# A helical minibinder against a terpene synthase metal-binding domain

Target sequence: MKLIYKALLDVYEEIEEEMSKEGRFYCVYYAKEEMKNQVQAFFVEAKWFNEKYVPKFEEYMNNALVSCGYSALTTLSFVGMGDIVTKEAFDWVFSHPRMVKAAEIINRLMDDIVSTDFEQQRGHVVSGVECYMKQYGVSKQEAHEEFQRQIVNAWKDMNEELLKPTQVPMPLLVRVLNLARVMDLLYKNEDAYTHLGGVLIEGITSLLSDPMLL

Starting binder, 92 residues: SSRFSEERRILRELVREVLEELDKSGVSPAEKRAVIKFIAQMAALINQFDNNPYGGDDNDDDVLWLYRFFNRVLERLQEMLKESRRRRRRRR

This is the structural model for those sequences.
């Protein structure tokens, strides 16, 4: 299991006892359950790797949309939004509605495209590009082109979900949209994911700076 | 300054420390990407609270909880990275 996911699990277990306050169980409960689902999806990927099993693309995606962590991140983003967020909003995210699924597709497929050359080496889990190439007998470039087409379609799906009438209040939909938009920007800086430093690291730290620039 | 400026400063410093430790750690490229992806997603989430007009004043405790949560995750990750480096040194 990757270090970051073990760290997340350890912290959730630590804070579970501290978060017994009545008004907060509800929000923290959903955040914890989302991250447990993500960890379980990582166990599935680890099992596939150990068994040398390359799933069909649909089977891969059904699990990878959870393991990408977008649903867990969206749930965390709702914690600080106050009364506009209800149990129904968390249930909505848990159901992987069309809007959230589209964002998960964008998140997963962009990561798989960017990481293809590095993940085909020994010591990593099966990627979507590998699954697609094996299933359809196509080149890496052909798989990348298909993934780009699916990403474009996912953006169209997200845009349609913003049209009134909406399934949930607009501020929640904007959170989903903005997290997806930030991921798109981050993935365009491919060299930062494989070499620590450069424009992406500066971009990450600038997101944590004051809006007025220190 | 904006709200939560001290919390952002602390989190920004933790991020720099984790990235430095990650660089020293010798963990796989896949492990590095996972950490960097999480940090980017966390930073994007935090940025939206500071710049989002929908995050009202009466939610300060929830936002502070999120900062504490992320601090704990980064601190735990830093501990794990330092431990991994110490084990590698002992096995040489």
């Amino acid at each position: 299991m990757k270090l970051i996911y073990k760290a997340l699990l350890d912290v959730y277990e630590e804070i579970e006892e501290e978060m017994s306050k009545e008004g907060r169980f509800y929000c923290v409960y959903y955040a914890k359950e989302e991250m447990k689902n993500q960890v379980q999806a990582f166990f599935v990927e680890a099992k596939w790797f150990n068994e040398k099993y390359v799933p069909k693309f649909e089977e891969y995606m059904n699990n990878a949309l959870v393991s990408c962590g977008y649903s867990a991140l969206t749930t965390l983003s709702f914690v600080g939004m106050g009364d506009i967020v209800t149990k129904e909003a968390f249930d909505w995210v848990f159901s992987h509605p069309r809007m959230v699924k589209a964002a998960e597709i964008i998140n997963r497929l962009m990561d798989d495209i960017v990481s293809t050359d590095f993940e085909q080496q020994r010591g990593h889990v099966v990627s979507g590009v590998e699954c697609y190439m094996k299933q359809y007998g196509v080149s890496k470039q052909e798989a990348h082109e298909e993934f780009q087409r699916q990403i474009v379609n996912a953006w169209k799906d997200m845009n349609e979900e913003l049209l009134k009438p909406t399934q949930v209040p607009m501020p929640l939909l904007v959170r989903v949209l903005n997290l997806a938009r930030v991921m798109d920007l981050l993935y365009k800086n491919e060299d930062a994911y494989t070499h620590l430093g450069g424009v992406l690291i500066e971009g990450i730290t600038s997101l944590l700076s004051d809006p007025m620039l220190l | 300054s904006s709200r939560f400026s001290e919390e952002r400063r602390i989190l920004r410093e933790l991020v720099r420390e984790v990235l430095e430790e990650l660089d020293k750690s010798g963990v796989s490229p896949a492990e590095k990407r996972a950490v960097i992806k999480f940090i980017a997603q966390m930073a994007a989430l935090i940025n939206q609270f500071d710049n989002n007009p929908y995050g009202g004043d009466d939610n300060d405790d929830d936002v502070l909880w999120l900062y504490r949560f992320f601090n704990r995750v980064l601190e735990r990750l830093q501990e794990m990275l330092k431990e991994s480096r110490r084990r590698r040194r002992r096995r040489r």

The target was a terpene synthase metal-binding domain-containing protein from Pentapetalae, or possibly one domain of it. The site was mostly helical, with nonpolar stretches around target Leu8, Leu76 and Leu208 and polar residues such as Arg175 and Asn178. The starting binder met it with three helices. All structures and outcomes here came from computation, and none was checked by experiment.

## The target's N-terminus and Gly82 loop

Glu31Arg left the first design a weaker predicted binder than the starting sequence, which remained the working design. In binder helix 2, Glu31 had rested against target Lys2 and hydrogen-bonded to the Leu3 backbone, whereas arginine only grazed target Met1. A carboxylate can accept a backbone hydrogen bond and suits a neighbouring lysine, so reversing the charge probably removed both advantages.

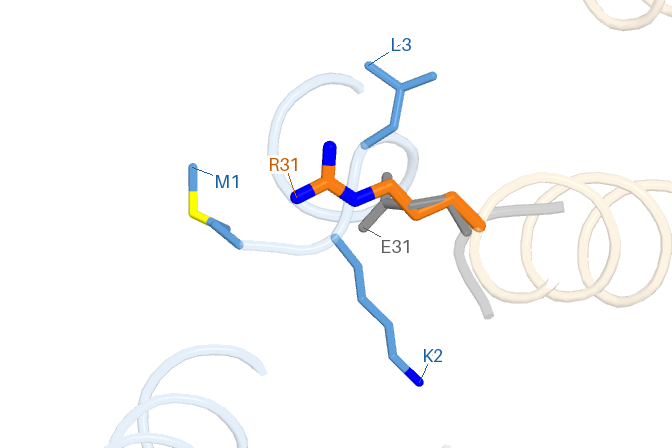
Glu31Arg, with the old side chain in gray, the new one in orange, and target Met1, Lys2 and Leu3 in blue. These views use one predicted model apiece and draw its polar contacts as dashes; the text goes by what most predictions agree on, which may be fewer bonds.

In terms of predicted binding, Asn59Trp was neither a gain nor a loss, and it was not kept. The asparagine, in helix 3, had hardly reached target Gly80, while tryptophan lay against target Arg24, Gly80 and Gly82. Covering more of this surface brought no evident benefit.

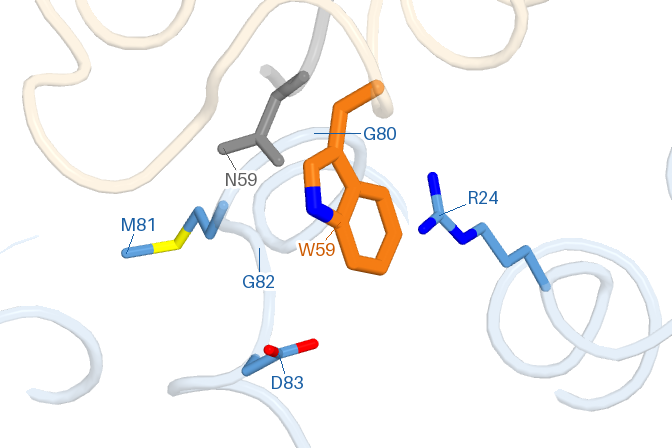
Asn59Trp with target Arg24 and Gly80 through Asp83.

With Phe38Glu, computed affinity roughly matched that of the working design, which stayed as it was. The helix 2 ring had contacted target Ile4 and Leu8, and glutamate met Ile4 and Tyr5. Placing a charge against nonpolar residues is often costly, but a new hydrogen bond from binder Arg8 to the target Ser209 backbone may have compensated.

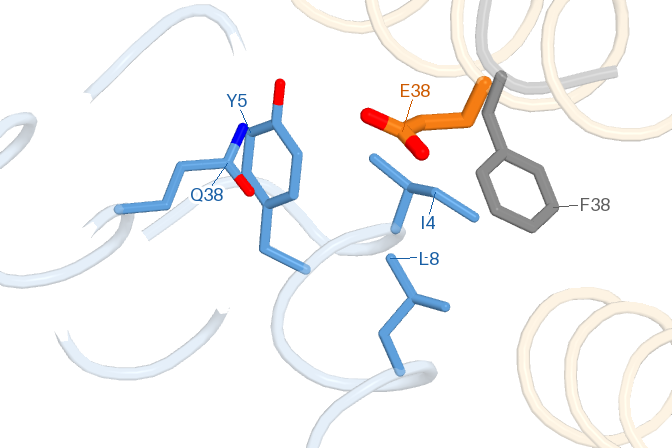
Phe38Glu with target Ile4, Tyr5, Leu8 and Gln38.

## The surfaces around target Leu76 and Ile204

Leu45Ala, Leu66Ile and Phe69Met together brought predicted binding down and were dropped. In helix 2, alanine gave up the leucine's packing against target Leu73, Leu76 and Ser77. In helix 3, Ile66 kept target Leu76 and Val79, but Met69 held only Leu76, where phenylalanine had also spanned target Leu8, Val11, Tyr12 and Ile15. Lost nonpolar packing at position 45, 69 or both was the likely cause.

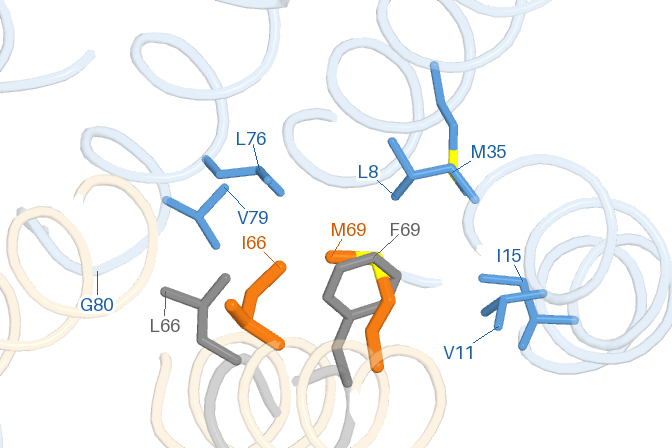
Phe69Met and Leu66Ile with target Leu8, Val11, Ile15, Leu76 and Val79.

Binding-wise, the design with Ala40Phe and Ala43Thr was predicted to be unchanged, and neither helix 2 replacement was adopted. Phe40 reached beyond target Ile204 to Leu186 and Leu200, and Thr43 stayed on target Leu207 and Leu208. Binder Arg12 lost its hydrogen bond to target Leu208 and binder Ile46 its packing there, perhaps cancelling any gain.

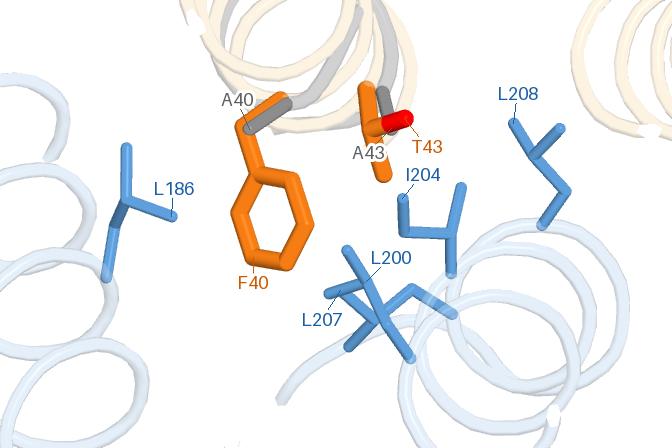
Ala40Phe and Ala43Thr with target Leu186, Leu200, Ile204, Leu207 and Leu208.

## The patches at target Lys2, Gly80 and Leu208

Modelled with the target, the design carrying Glu31Asp and Met80Leu seemed a stronger binder, and it became the working design. Aspartate kept the negative charge, the contact with target Lys2 and the bond to the Leu3 backbone. Leu80, in helix 3, stayed on target Lys6 and Ala7 but left Leu3, which binder Val27 now touched. The shorter side chains may have fitted better, though neither was tried alone.

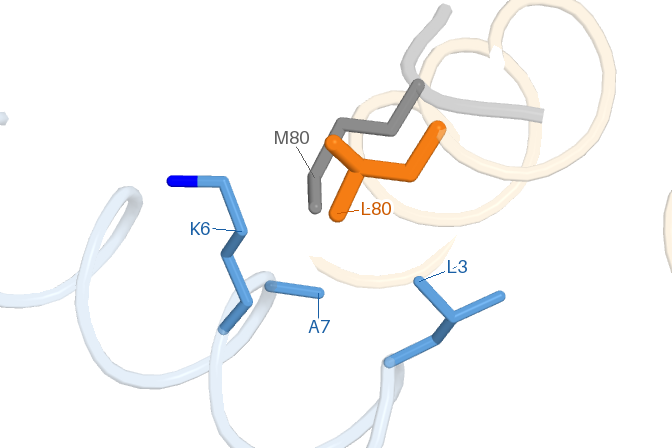
Met80Leu with target Leu3, Lys6 and Ala7.

Phe49Glu with Tyr54Gln left an equally good predicted binder and was not carried forward. Glu49, in helix 2, remained against target Gly80 and added a salt bridge to Arg175. In the binder's loop, glutamine lost the tyrosine's contacts with target Met81, Ile84 and Pro171, so the two effects may have offset each other.

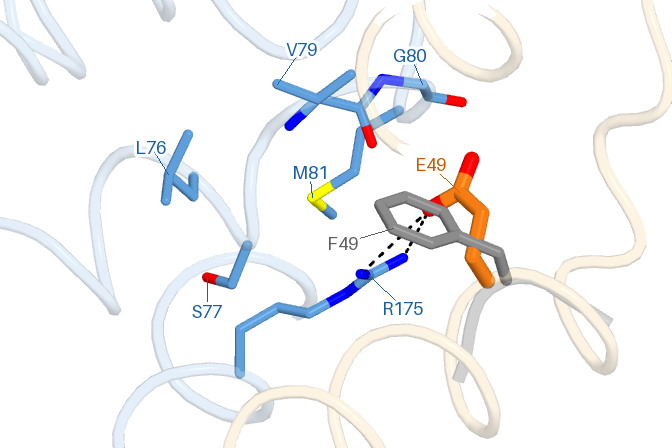
Phe49Glu with target Ser77, Gly80, Met81 and Arg175.

For expected binding, Arg12Ala with Ala30Asp was no step forward or back, and the working design stood. In helix 1, alanine still touched target Leu208 but lost the arginine's hydrogen bond to its backbone, suggesting that this bond was dispensable. Position 30, in helix 2, only skimmed the target near Lys2 with either side chain.

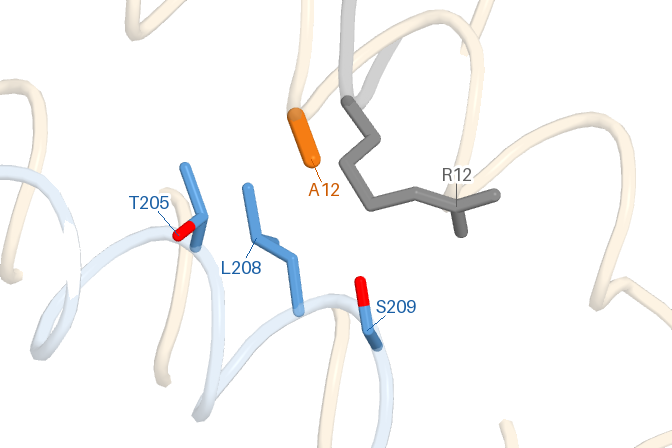
Arg12Ala with target Thr205, Leu208 and Ser209.

With Val35Ile and Phe49Leu in helix 2, predicted affinity stayed level with the working design, and both were set aside. Isoleucine firmed up a marginal contact with target Ile4, while leucine made only glancing contact with target Gly80, where the ring had rested, and Arg175. Position 49 again seemed not to need an aromatic ring.

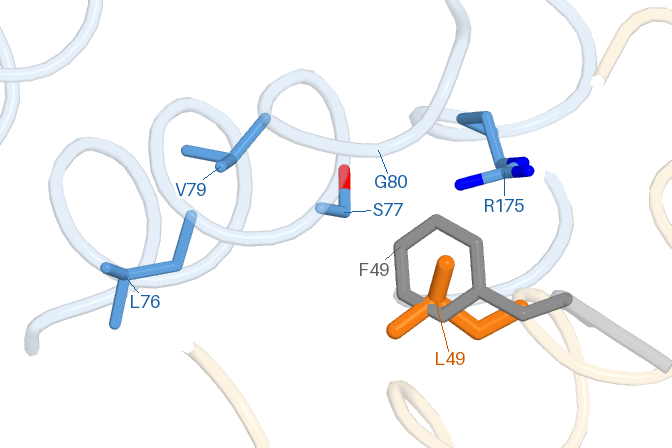
Phe49Leu with target Leu76, Ser77, Gly80 and Arg175.

Met42Ala and Ala43Met, also in helix 2, left computed binding flat and were not retained. Met42 had only brushed target Leu208, so there was little to lose. Met43 lay on target Leu207 and Leu208, just as alanine and threonine had, and its extra length found no new partner.

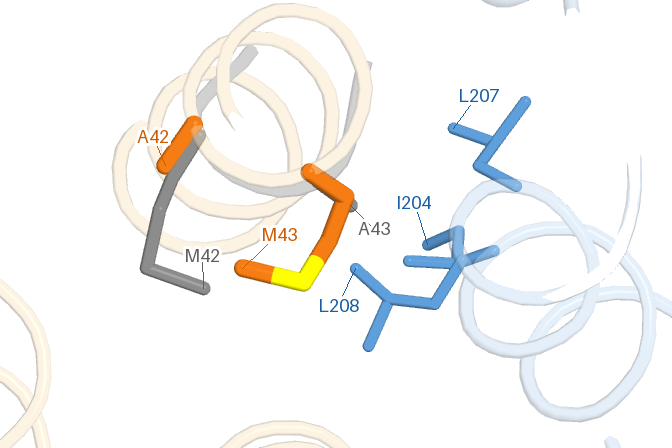
Ala43Met and Met42Ala with target Ile204, Leu207 and Leu208.

## The target helices bearing Asn178 and Val11

The design with Gln48Ser, Asp61Arg and Arg72Lys improved in predicted binding and became the working design. In helix 2, Gln48 had touched target Arg175 and hydrogen-bonded to Asn178. Ser48 bonded to both through its backbone, made a further bond to Arg175 and contacted target Leu179, perhaps because a smaller residue let the helix approach.

In helix 3, Lys72 kept target Val11 and the salt bridge to Glu14 while adding Ile15. Arg61 replaced an aspartate that had no lasting contact and sat near target Arg24, a seemingly unfavourable pairing of like charges. The gain could not be assigned to any one replacement.

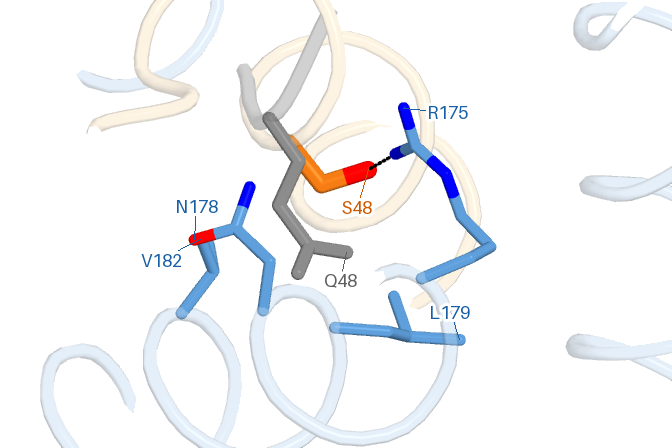
Gln48Ser, with the old binder laid onto the new pose, beside target Arg175, Asn178, Leu179 and Val182.

In the modelled complex, Ser48His with Phe69Met appeared to give a far weaker binder, and the pair was discarded. Histidine lost the serine's hydrogen bonds and scarcely reached target Asn178. Methionine kept target Ile15 and Leu76 but lost Leu8, Val11 and Tyr12. Either loss could have driven the decline.

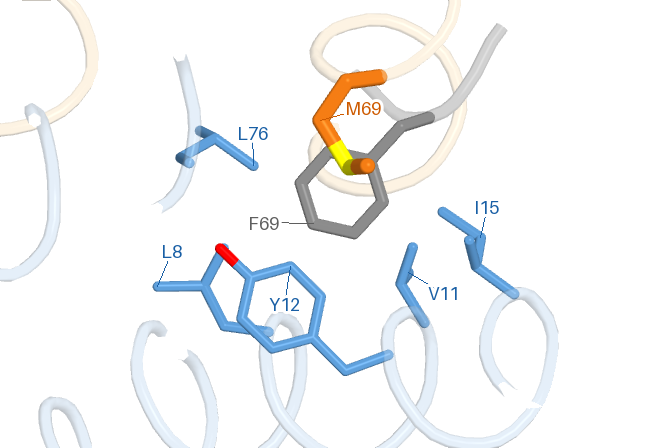
Phe69Met with target Leu8, Val11, Tyr12, Ile15 and Leu76.

Ala34Ile, Arg68Tyr and Phe69Pro left a much weaker predicted binder and were not kept. Ile34, in helix 2, lost the contact with target Lys2. In helix 3, Tyr68 traded a salt bridge with target Glu18 for packing on Ile15, and Pro69 merely grazed target Val11 and Ile15. Proline lacks the backbone hydrogen that helices rely on, so it may also have disturbed the helix.

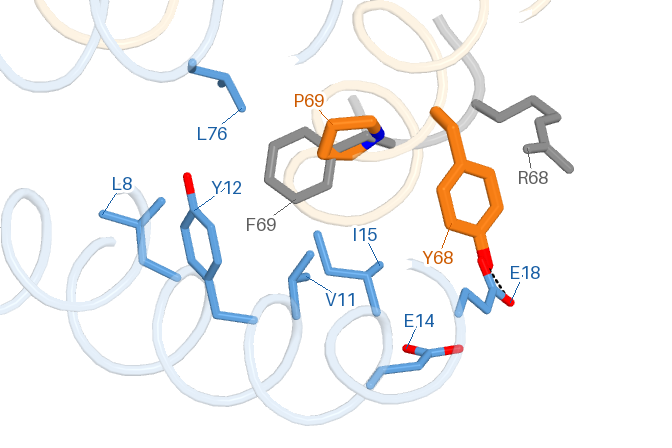
Phe69Pro and Arg68Tyr with target Leu8, Val11, Ile15, Glu18 and Leu76.

In terms of computed binding, Leu45Met, Phe69Tyr and Val73Thr were a large step backward, and the working design was unaltered. Met45 preserved the leucine's contacts, but Tyr69 lost target Leu8 and Tyr12, and Thr73, a turn along helix 3, lost target Val11. Both brought a hydroxyl to a nonpolar patch, where shedding water without finding a hydrogen-bond partner was probably costly.

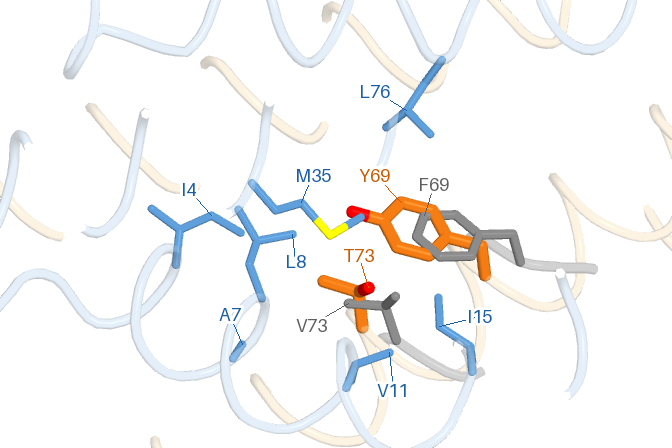
Phe69Tyr and Val73Thr with target Ala7, Leu8, Val11, Ile15 and Leu76.

With Asn51Leu alone, predicted affinity increased, and this became the working design. At the end of helix 2, leucine kept the hydrogen bond from its own backbone to target Asn178 and also packed against that residue. Binder Tyr54 gained a contact with target Met170. The benefit plausibly came from adding packing without sacrificing the bond.

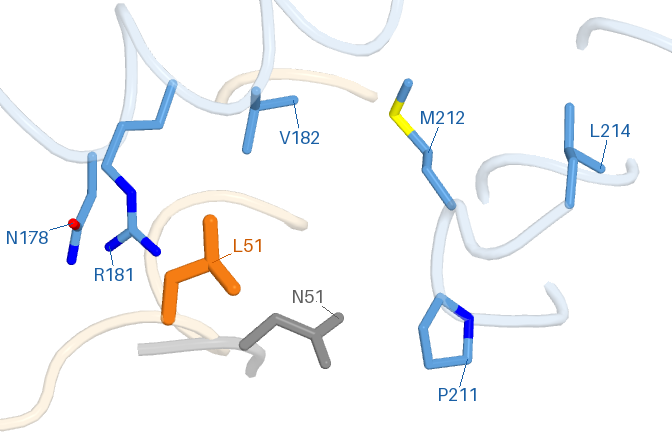
Asn51Leu with target Asn178, Arg181, Val182 and Pro211.

Arg33His, Asn59Trp and Phe69Val sent expected binding down against the working design and were dropped. In helix 2, histidine lost the arginine's packing on target Arg122 and its hydrogen bond to His124. Trp59 touched target Arg175, to which the asparagine had by now been hydrogen-bonding. Val69 retained only target Ile15 from the ring's broad patch. Any of these losses might have contributed.

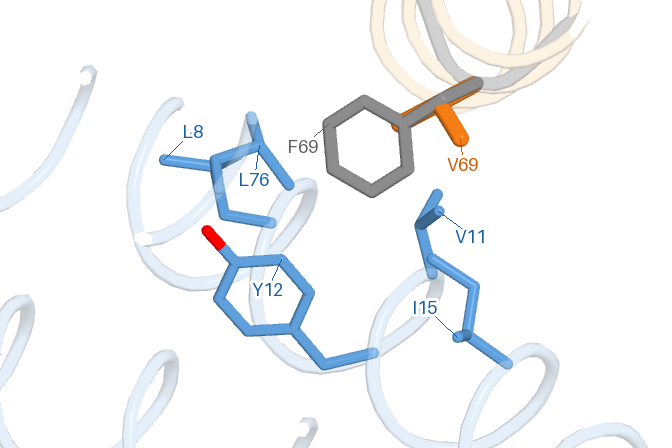
Phe69Val with target Leu8, Val11, Tyr12, Ile15 and Leu76.

## The whole interface

The best design overall carried Glu31Asp, Gln48Ser, Asn51Leu, Asp61Arg, Arg72Lys and Met80Leu. It was predicted to bind far better than the start, and its interface was modelled with confidence.

Final binder sequence: SSRFSEERRILRELVREVLEELDKSGVSPADKRAVIKFIAQMAALINSFDLNPYGGDDNDRDVLWLYRFFNKVLERLQELLKESRRRRRRRR

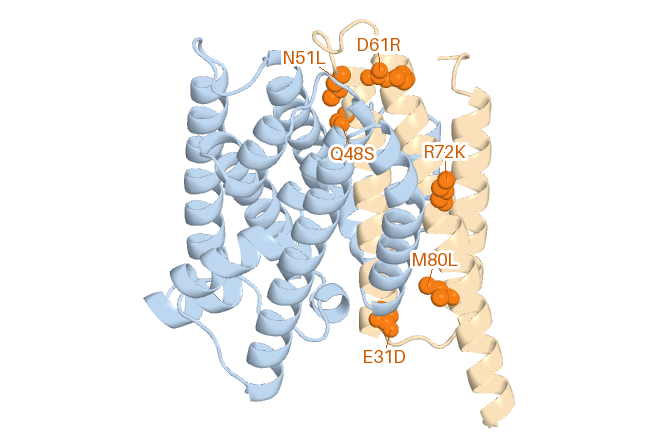
The final complex, with the target in pale blue, the binder in pale orange and side chains that differ from the start as orange spheres.

The predictions favoured a nonpolar core, with binder Phe69 across target Leu8, Val11, Tyr12, Ile15 and Leu76, supported by binder Leu45, Trp65 and Val73. Every design that replaced Phe69 fared worse, although each carried other replacements too.

Near target Asn178, they favoured leucine at binder position 51, the only gain isolated to one replacement. A small serine at 48 was favoured in company with Arg61 and Lys72, though the final model showed it packing on target Asn178 and Leu179 without its earlier hydrogen bonds. At the target's N-terminus, the preferred binder pair was an acidic Asp31 and a nonpolar Leu80.

Binder positions 38, 43 and 49 appeared tolerant, and extra bulk at 40 or 59 brought no predicted gain. The models argued against arginine at 31 and, less directly, against smaller, flexible or helix-breaking residues at 69, hydroxyls at 69 and 73, alanine at 45 and histidine at 48.